# Design review: a minibinder for a glyoxalase superfamily protein

The target was a Glyoxalase/Bleomycin resistance protein/Dioxygenase superfamily protein from Actinomycetota.

Target sequence: MTAPIGSLHHVGIVVRHLETTAAFVGDALGFPVARQLDSPELGLRMVFYACGPALVELVEFADPAVAAARLGDRPAVLDHVALQVADLQDTHEALARHGVELMRATPLVTPLGRTTFTDPASSAGVIWQLLELAGTDAQAST

Starting binder sequence: SIPKDDLEKLVKDFLEKQSPGELKDTQDWVRDHLRYLGINPDKVDFNDVDTLAKVLAVDKIMLIPI

A model of the two together, with the target as the first chain:
């Protein structure tokens, strides 16, 4: 039984210079800014761009050592792909039949929903975030 | 979208309703995620609910509907 994976929610990209990649995504690709966030606590800046119903997330780390560890010499790295799912347990059970493991046994529970991540060793080398959003009022048209 | 301060309050209120076991699971999850990001989790006081709420509200595991 294949779990109903509903949609691509977002792609997360780590970037060395937020302004440079943001100019490309905003000006060259024409994606509108959906949200900007800073975290002094985590030492990062984020910008989310809308691409139709999905988001492109850019993350910049202020600490050069953290940035170098994630990026090496590259200006940007694709970090993870997030999928919106109707039911985390059903999706996990379906993926487990294909040998997919999760990073943790229990999901993170938040007021906005539940989420977990696949272990990339079991999911073809990519981290797939599984996101079950709280509420059933995901507006397809608005 | 939800303003950052309102999201932090929403998350803080949620955390204050968790049982001790649920809160420990949340703290452990966030520690593991910070290690994945390359951020030293010891820099963050997870026993401080205000700090944990700020981290959860901004951590890329918390997705805000647009």
């Amino acid at each position: 039984m294949t779990a109903p994976i509903g949609s691509l929610h977002h792609v997360g990209i780590v970037v060395r210079h937020l302004e440079t990649t943001a100019a490309f995504v905003g000006d060259a690709l024409g994606f509108p800014v959906a949200r900007q966030l800073d975290s002094p606590e985590l030492g990062l800046r984020m910008v989310f761009y809308a691409c139709g119903p999905a988001l492109v997330e850019l993350v910049e780390f202020a600490d050069p050592a953290v940035a170098a560890a994630r990026l090496g010499d590259r200006p940007a790295v694709l970090d993870h792909v997030a999928l919106q799912v109707a039911d985390l347990q059903d999706t996990h059970e379906a993926l487990a039949r294909h040998g997919v493991e999760l990073m943790r046994a229990t999901p993170l529970v938040t007021p906005l929903g539940r989420t977990t991540f696949t272990d990339p060793a079991s999911s073809a080398g990519v981290i797939w975030q599984l996101l079950e959003l709280a509420g059933t009022d995901a507006q397809a048209s608005t | 979208s939800i303003p950052k301060d309102d999201l932090e309050k929403l998350v803080k209120d949620f955390l204050e309703k968790q049982s001790p076991g649920e809160l420990k699971d949340t703290q452990d999850w966030v520690r593991d995620h910070l290690r994945y990001l390359g951020i030293n989790p010891d820099k963050v006081d997870f026993n401080d609910v205000d700090t944990l709420a700020k981290v959860l509200a901004v951590d890329k595991i918390m997705l805000i509907p647009i």

Every structure here was modelled, and every outcome is a prediction from the modelled interface, not a measurement.

## Helix 1 and the polar contacts of helices 2 and 3

Step 1 made the binder mutation Phe14→Val in helix 1, where the ring had rested on the target's Val109, Thr110 and Pro111. Computed binding went down, and the starting design remained the parent sequence. The variant could not be placed reliably, perhaps because valine is too short to cover that patch.

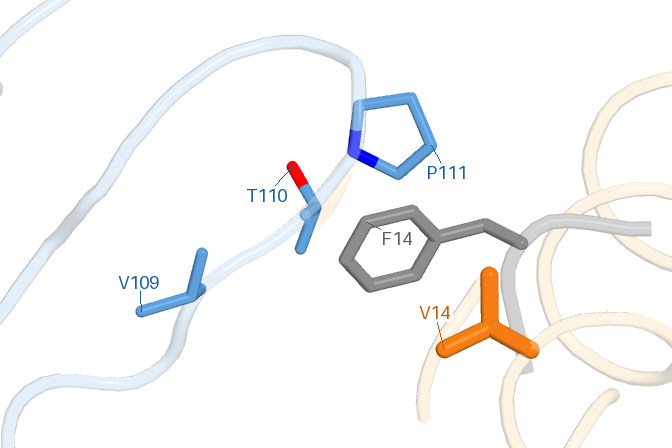
Phe14→Val, with the old side chain in gray, the new one in orange, and target residues Val109, Thr110 and Pro111 in blue. Here and below, any dashes link polar atoms that lie close in one sampled model; the discussion ignores those that don't recur across predictions.

Step 2 combined Tyr36→Asn in helix 2 with Lys54→Tyr in helix 3. Tyr36 had hydrogen-bonded to target Asp79 and, through the backbone, Arg70, while touching Ile127; Lys54 had formed a salt bridge with target Glu41. The pair scored far below the parent sequence and was dropped. No dependable binding mode emerged, and either loss could have been responsible.

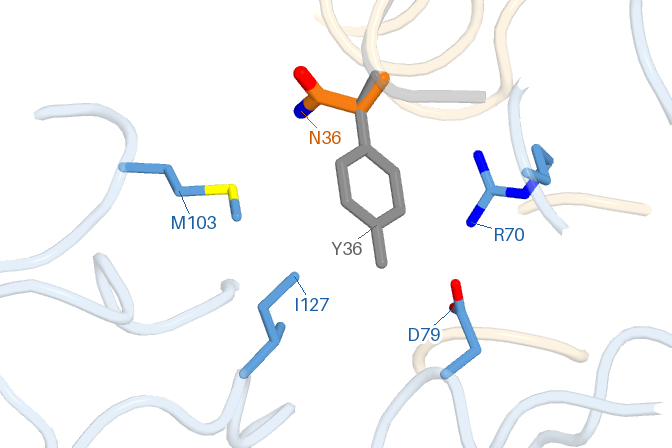
Tyr36→Asn, laid onto the earlier pose, near target Arg70, Asp79, Met103 and Ile127.

In step 3, Asp59→Ile replaced a helix 3 residue that only grazed target Leu42. It was predicted to boost binding greatly and entered the parent sequence. Ile59 itself just brushed target Leu108, but the binder shifted: Trp29 reached target Pro107 and His33 hydrogen-bonded to target Arg104, while Asp32 lost its salt bridge to that arginine. Removing a charge from near the target's leucines probably lowered the cost of excluding water.

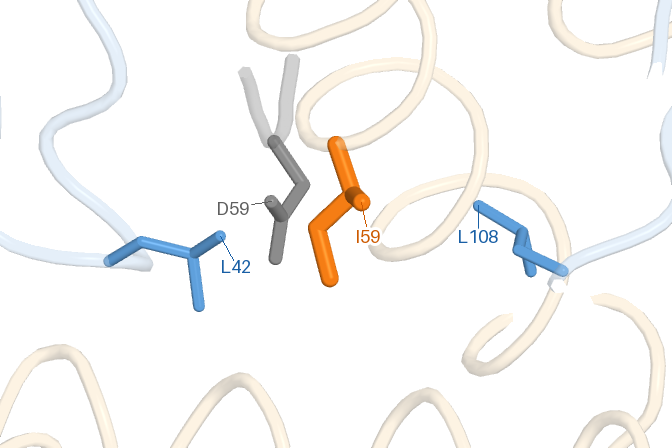
Asp59→Ile with target Leu42 and Leu108.

## The tail, the connecting loop and helix 2

Step 4 paired Lys43→Tyr, in the loop between helices 2 and 3, with Ile64→Tyr in the C-terminal tail. Lys43 had scarcely reached target Glu41, whereas Ile64 lay against target Gly113 and Leu131. The result was a predicted loss, and neither was kept. Tyr43 found no lasting partner; Tyr64 met target Leu112, Leu131 and Leu133 and hydrogen-bonded to the Gly113 backbone. Losses elsewhere, including contacts between binder Tyr36 and target Arg70, may have outweighed these additions.

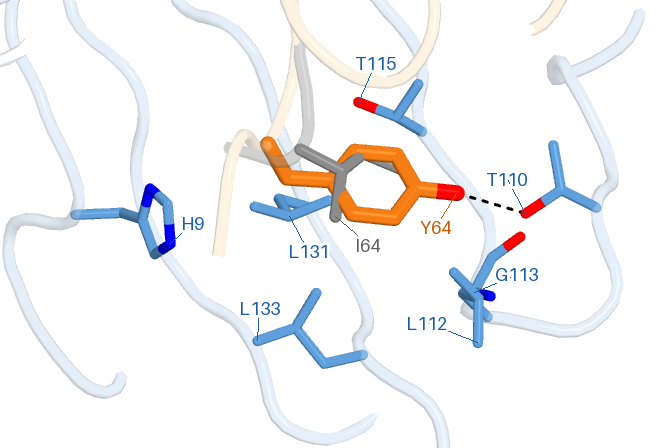
Ile64→Tyr among target residues including Leu112, Gly113, Leu131 and Leu133.

Step 5 introduced Asp25→Ile in helix 2 and Ile39→Phe in the loop. Asp25 had lightly touched target Thr106, and Ile39 had leaned on target Leu42. Computed binding went down sharply, leaving the parent sequence unchanged. With no trustworthy pose, the cause was uncertain: the ring may have crowded the loop, or isoleucine may have suited the polar surroundings of position 25 poorly.

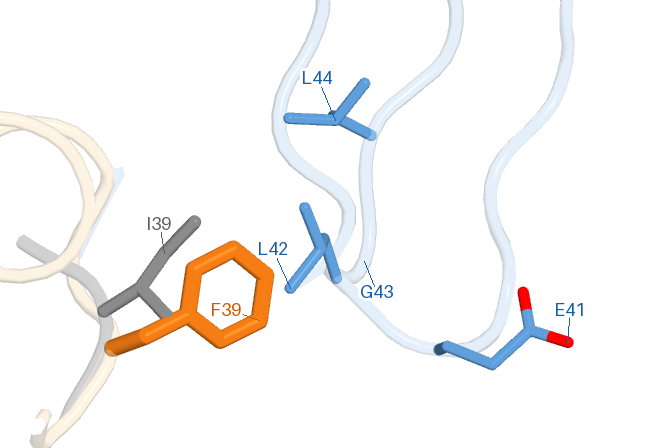
Ile39→Phe, overlaid on the earlier pose, beside target Glu41, Leu42, Gly43 and Leu44.

Step 6, Val30→Tyr, changed a helix 2 residue with no stable target contact. It was computed to be strongly unfavorable and was set aside. Tyr30 reached target Leu108, but the binder moved, and its Ser1 and Ile2 lost contacts with target Arg35. The larger ring seems to have made room for itself at the expense of the wider fit.

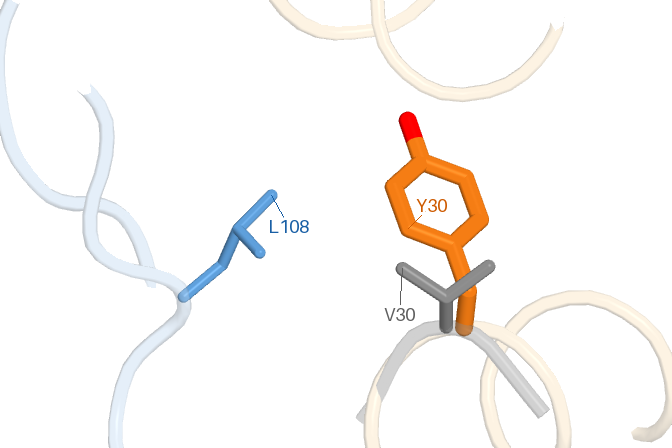
Val30→Tyr next to target Leu108.

Step 7 brought together His33→Phe and Ile64→Phe. His33 had hydrogen-bonded to target Arg104 and nestled against it and Phe117, while Ile64 touched target Gly113 and Leu131. A large predicted loss kept both out of the parent sequence. The model could not settle on a placement. Phenylalanine cannot reproduce histidine's hydrogen bond, but this step did not separate the two mutations.

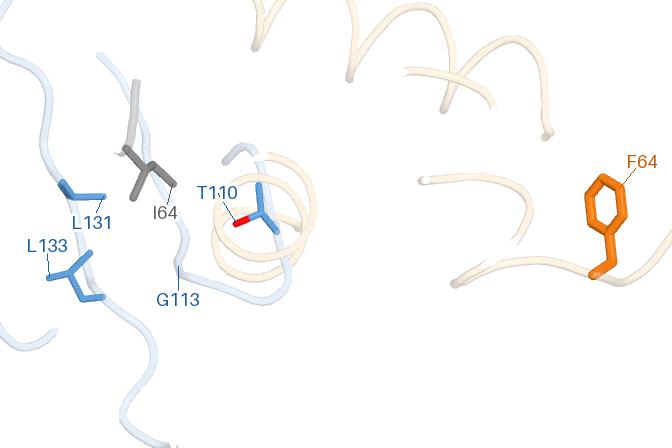
Ile64→Phe, superimposed on the earlier pose, with target Thr110, Gly113, Leu131 and Leu133.

## Around the target's Arg104 and His9

Step 8 tested Asp25→Glu with Ile66→Asn. Asp25 had been at the edge of contact with target Thr106, and the terminal Ile66 lay on target Thr142. Computed binding was essentially unchanged, so the parent sequence stood. Glu25 formed a salt bridge with target Arg104 and a hydrogen bond with Thr106, and Asn66 hydrogen-bonded to target His9. Binder His33 stopped packing against Arg104, which may have offset the new bonds.

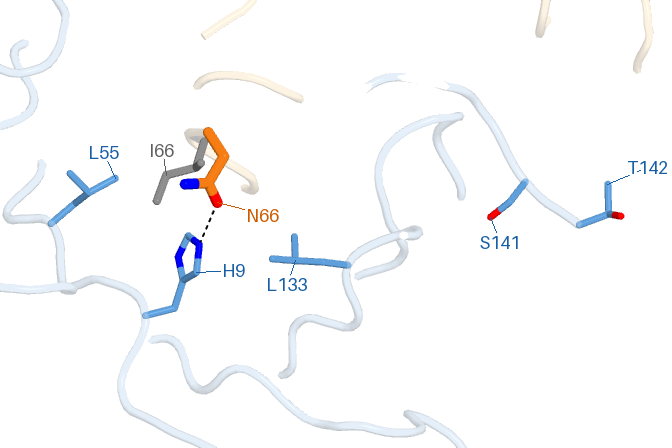
Ile66→Asn with target His9, Leu55, Leu133, Ser141 and Thr142.

Step 9 repeated Asp25→Glu near target Thr106, now with Phe46→Leu at a loop position lacking any steady target contact. This variant scored far below the parent sequence and was discarded. Glu25 again engaged target Arg104 and Thr106, Leu46 stayed off the target, and binder His33 lost its hold on Arg104. Comparison with step 8 cast suspicion on Phe46→Leu, possibly through the binder's internal packing, although it was never tested alone.

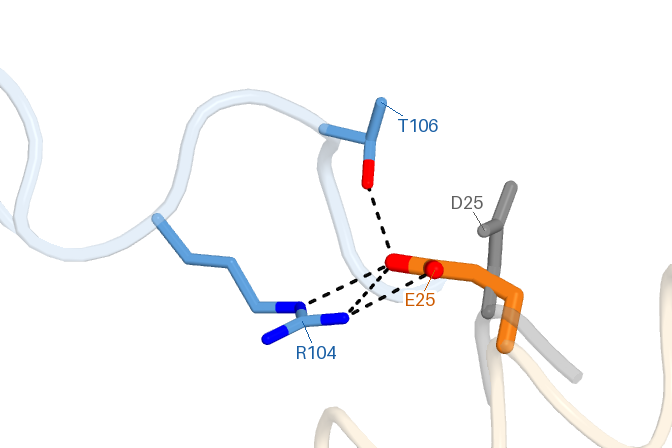
Asp25→Glu beside target Arg104 and Thr106.

Step 10 made Trp29→Met and Ile64→Asn. Trp29, in helix 2, had covered target Arg104, Pro107 and Leu108 and hydrogen-bonded to the Thr106 backbone; Ile64 had contacted target Gly113 and Leu131. Together they were predicted to diminish binding and were not adopted. Met29 lay along target Thr106, Pro107 and Leu108, and Asn64 hydrogen-bonded to target His9. Reduced contact with the target's Arg104 and Arg70 may have been the cost.

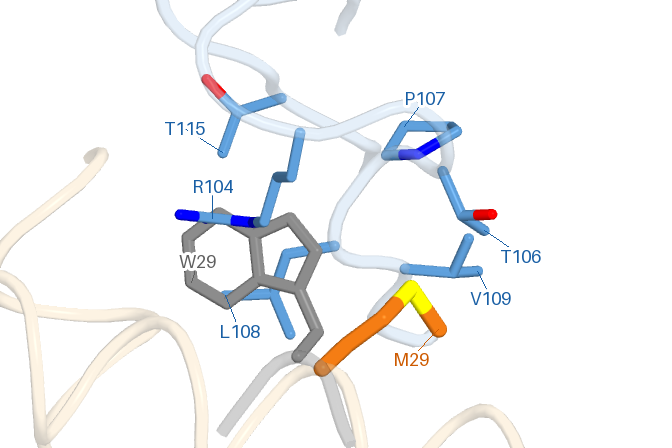
Trp29→Met with target residues including Arg104, Thr106, Pro107 and Leu108.

Step 11 examined His33→Phe alone, replacing the residue that met target Arg104 and Phe117. Computed binding went down steeply, and histidine stayed. Again there was no reliable pose, so this mutation could by itself account for step 7. The site apparently needed histidine's polarity or its smaller ring.

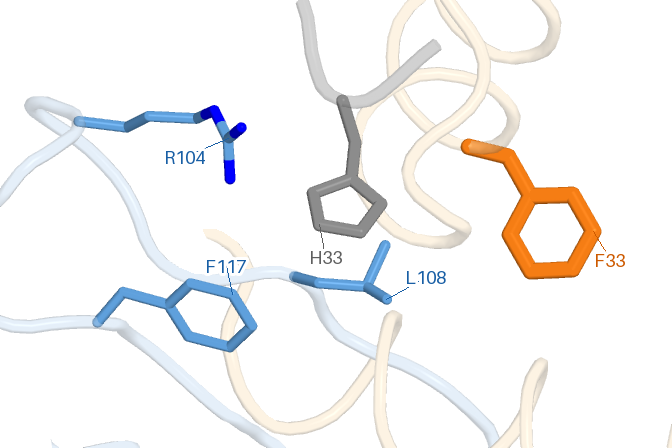
His33→Phe, laid onto the earlier pose, near target Arg104, Leu108 and Phe117.

## The target's Glu41 loop and strands

Step 12 joined Val44→Tyr to Ile66→Asn. Val44, in the connecting loop, had made no consistent target contact, and Ile66 had rested on target Thr142. The pair gave a predicted gain, and both joined the parent sequence. Tyr44 hydrogen-bonded to the backbone of target Glu41 and covered Leu42, Asn66 bonded to target His9, and binder Ile61 picked up target Met46. Since Asn66 had also appeared in the neutral step 8, Tyr44 was the likelier contributor, though neither was isolated.

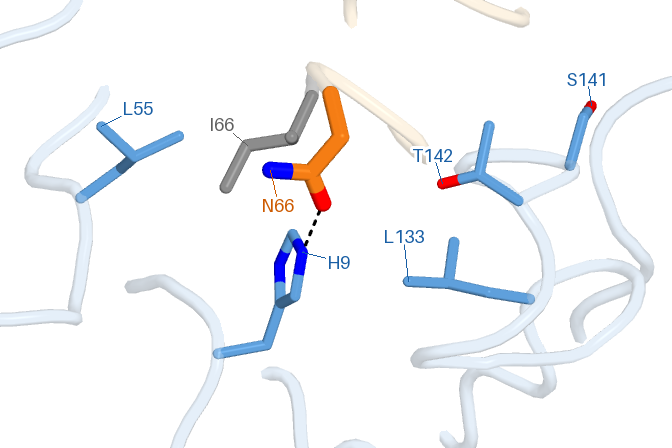
Ile66→Asn near target residues including His9, Leu133 and Thr142.

Step 13 tried Tyr36→Asp and Leu63→Gln. Tyr36 had hydrogen-bonded to target Arg70 and Asp79 and touched Ile127. Leu63, in helix 3, had sat on target Thr115 and Phe117, with a backbone hydrogen bond to Gln129. The combination was computed to be highly unfavorable and was left behind. Asp36 gained a salt bridge to target Arg104 but lost Asp79 and Ile127, while Gln63 touched target Phe117 and Gln129. The charge pair probably could not repay the lost hydrogen bonds and nonpolar packing.

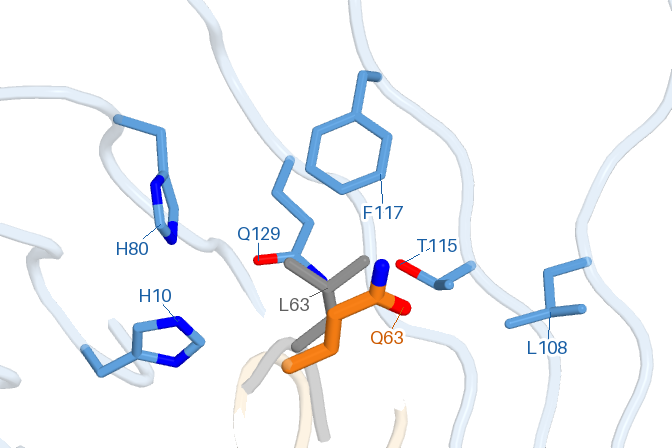
Leu63→Gln with target residues including Thr115, Phe117 and Gln129.

## Helix 2 and the binder's two ends

Step 14 combined Trp29→Ala with Ile64→Asn. Trp29 had spanned target Arg104, Pro107 and Leu108 and bonded to the Thr106 backbone; Ile64 had touched target Gly113, Thr115 and Leu131. The variant scored above the parent sequence and replaced it. Ala29 still reached target Arg104 and Leu108, and Asn64 hydrogen-bonded to target His9 while retaining Leu131. Binder Asp25 gained a salt bridge to target Arg104 and a hydrogen bond to Thr106, as binder His33 released the arginine. Alanine may have left room for this rearrangement, where the methionine of step 10 did not.

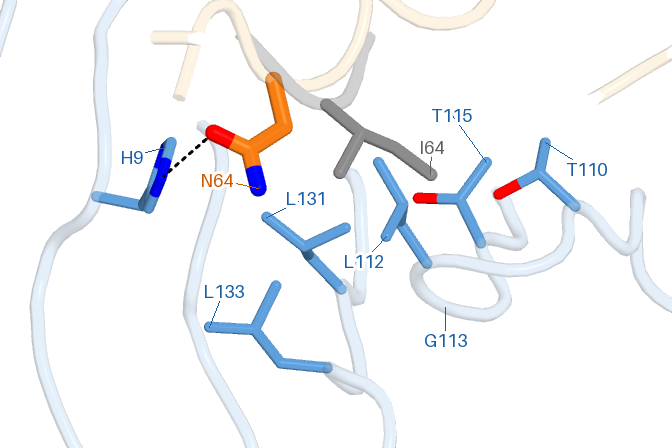
Ile64→Asn among target residues including His9, Gly113, Thr115 and Leu131.

Step 15 made Ala29→Trp alone, where alanine had touched target Arg104 and Leu108. Computed binding went down, so alanine was retained. Tryptophan added contacts with target Pro107, Phe117 and the Thr106 backbone, but binder Asp25 lost its bonds to Arg104 and Thr106. This isolated a predicted preference for alanine, plausibly because the bulky ring interfered with those polar interactions.

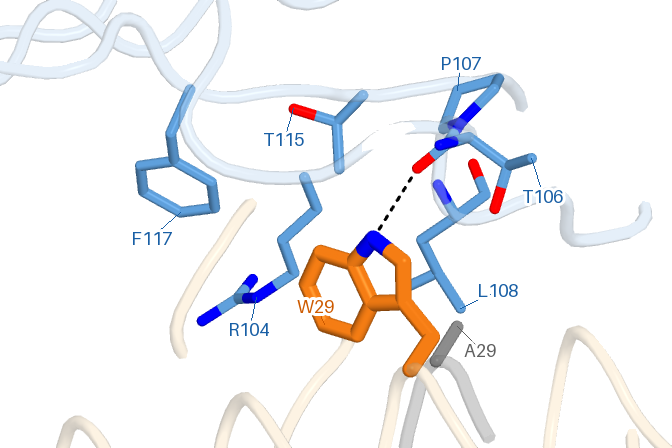
Ala29→Trp with target residues including Arg104, Thr106, Pro107 and Phe117.

Step 16 paired Lys4→His in helix 1 with Asn64→Ala. Lys4 had touched target Leu37 and formed a salt bridge with Glu41; Asn64 had bonded to target His9 and contacted Leu131. The mutations were predicted to diminish binding and were not carried forward. His4 kept only target Leu37, and Ala64 only target Leu131. Each had given up a polar interaction, and either could explain the decline.

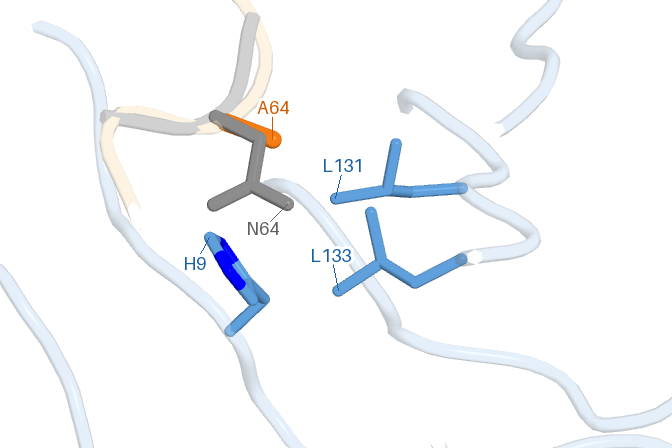
Asn64→Ala beside target His9, Leu131 and Leu133.

## The interface as a whole

The best design was that of step 14, which scored far above the start and carried Trp29→Ala, Val44→Tyr, Asp59→Ile, Ile64→Asn and Ile66→Asn.

Final binder sequence: SIPKDDLEKLVKDFLEKQSPGELKDTQDAVRDHLRYLGINPDKYDFNDVDTLAKVLAVIKIMLNPN

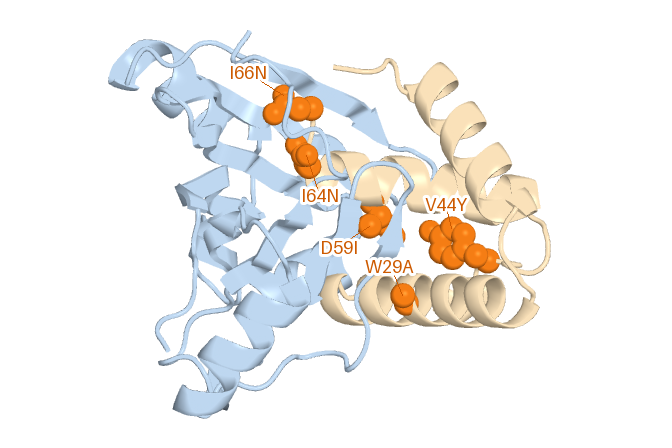
The whole final complex, with the target in pale blue, the binder in pale orange, and side chains that differ from the start as orange spheres.

The predictions favored a binder that covered the target's nonpolar patches: Phe14 on target Val109 to Pro111, Ile39 and Tyr44 on target Leu42, and Leu63 on target Thr115 and Phe117. Isoleucine was strongly preferred to aspartate at binder position 59, despite little direct contact. In helix 2, the models favored rings able to hydrogen-bond, with His33 beside target Phe117 and Tyr36 reaching target Asp79.

They also favored a small residue at binder position 29, with Asp25 paired to target Arg104, along with Lys4 opposite target Glu41 and Asn64 opposite target His9. Single mutations supported the preferences at positions 14, 29, 30, 33 and 59; the others rested on paired mutations and were less certain.

The predictions argued against a bulky ring at binder position 29 or 30, phenylalanine at 33, valine at 14 and, more tentatively, shortening Tyr36, replacing Phe46 or putting an aromatic residue at 39 or 64. Added contacts often brought no predicted gain when existing ones were lost elsewhere.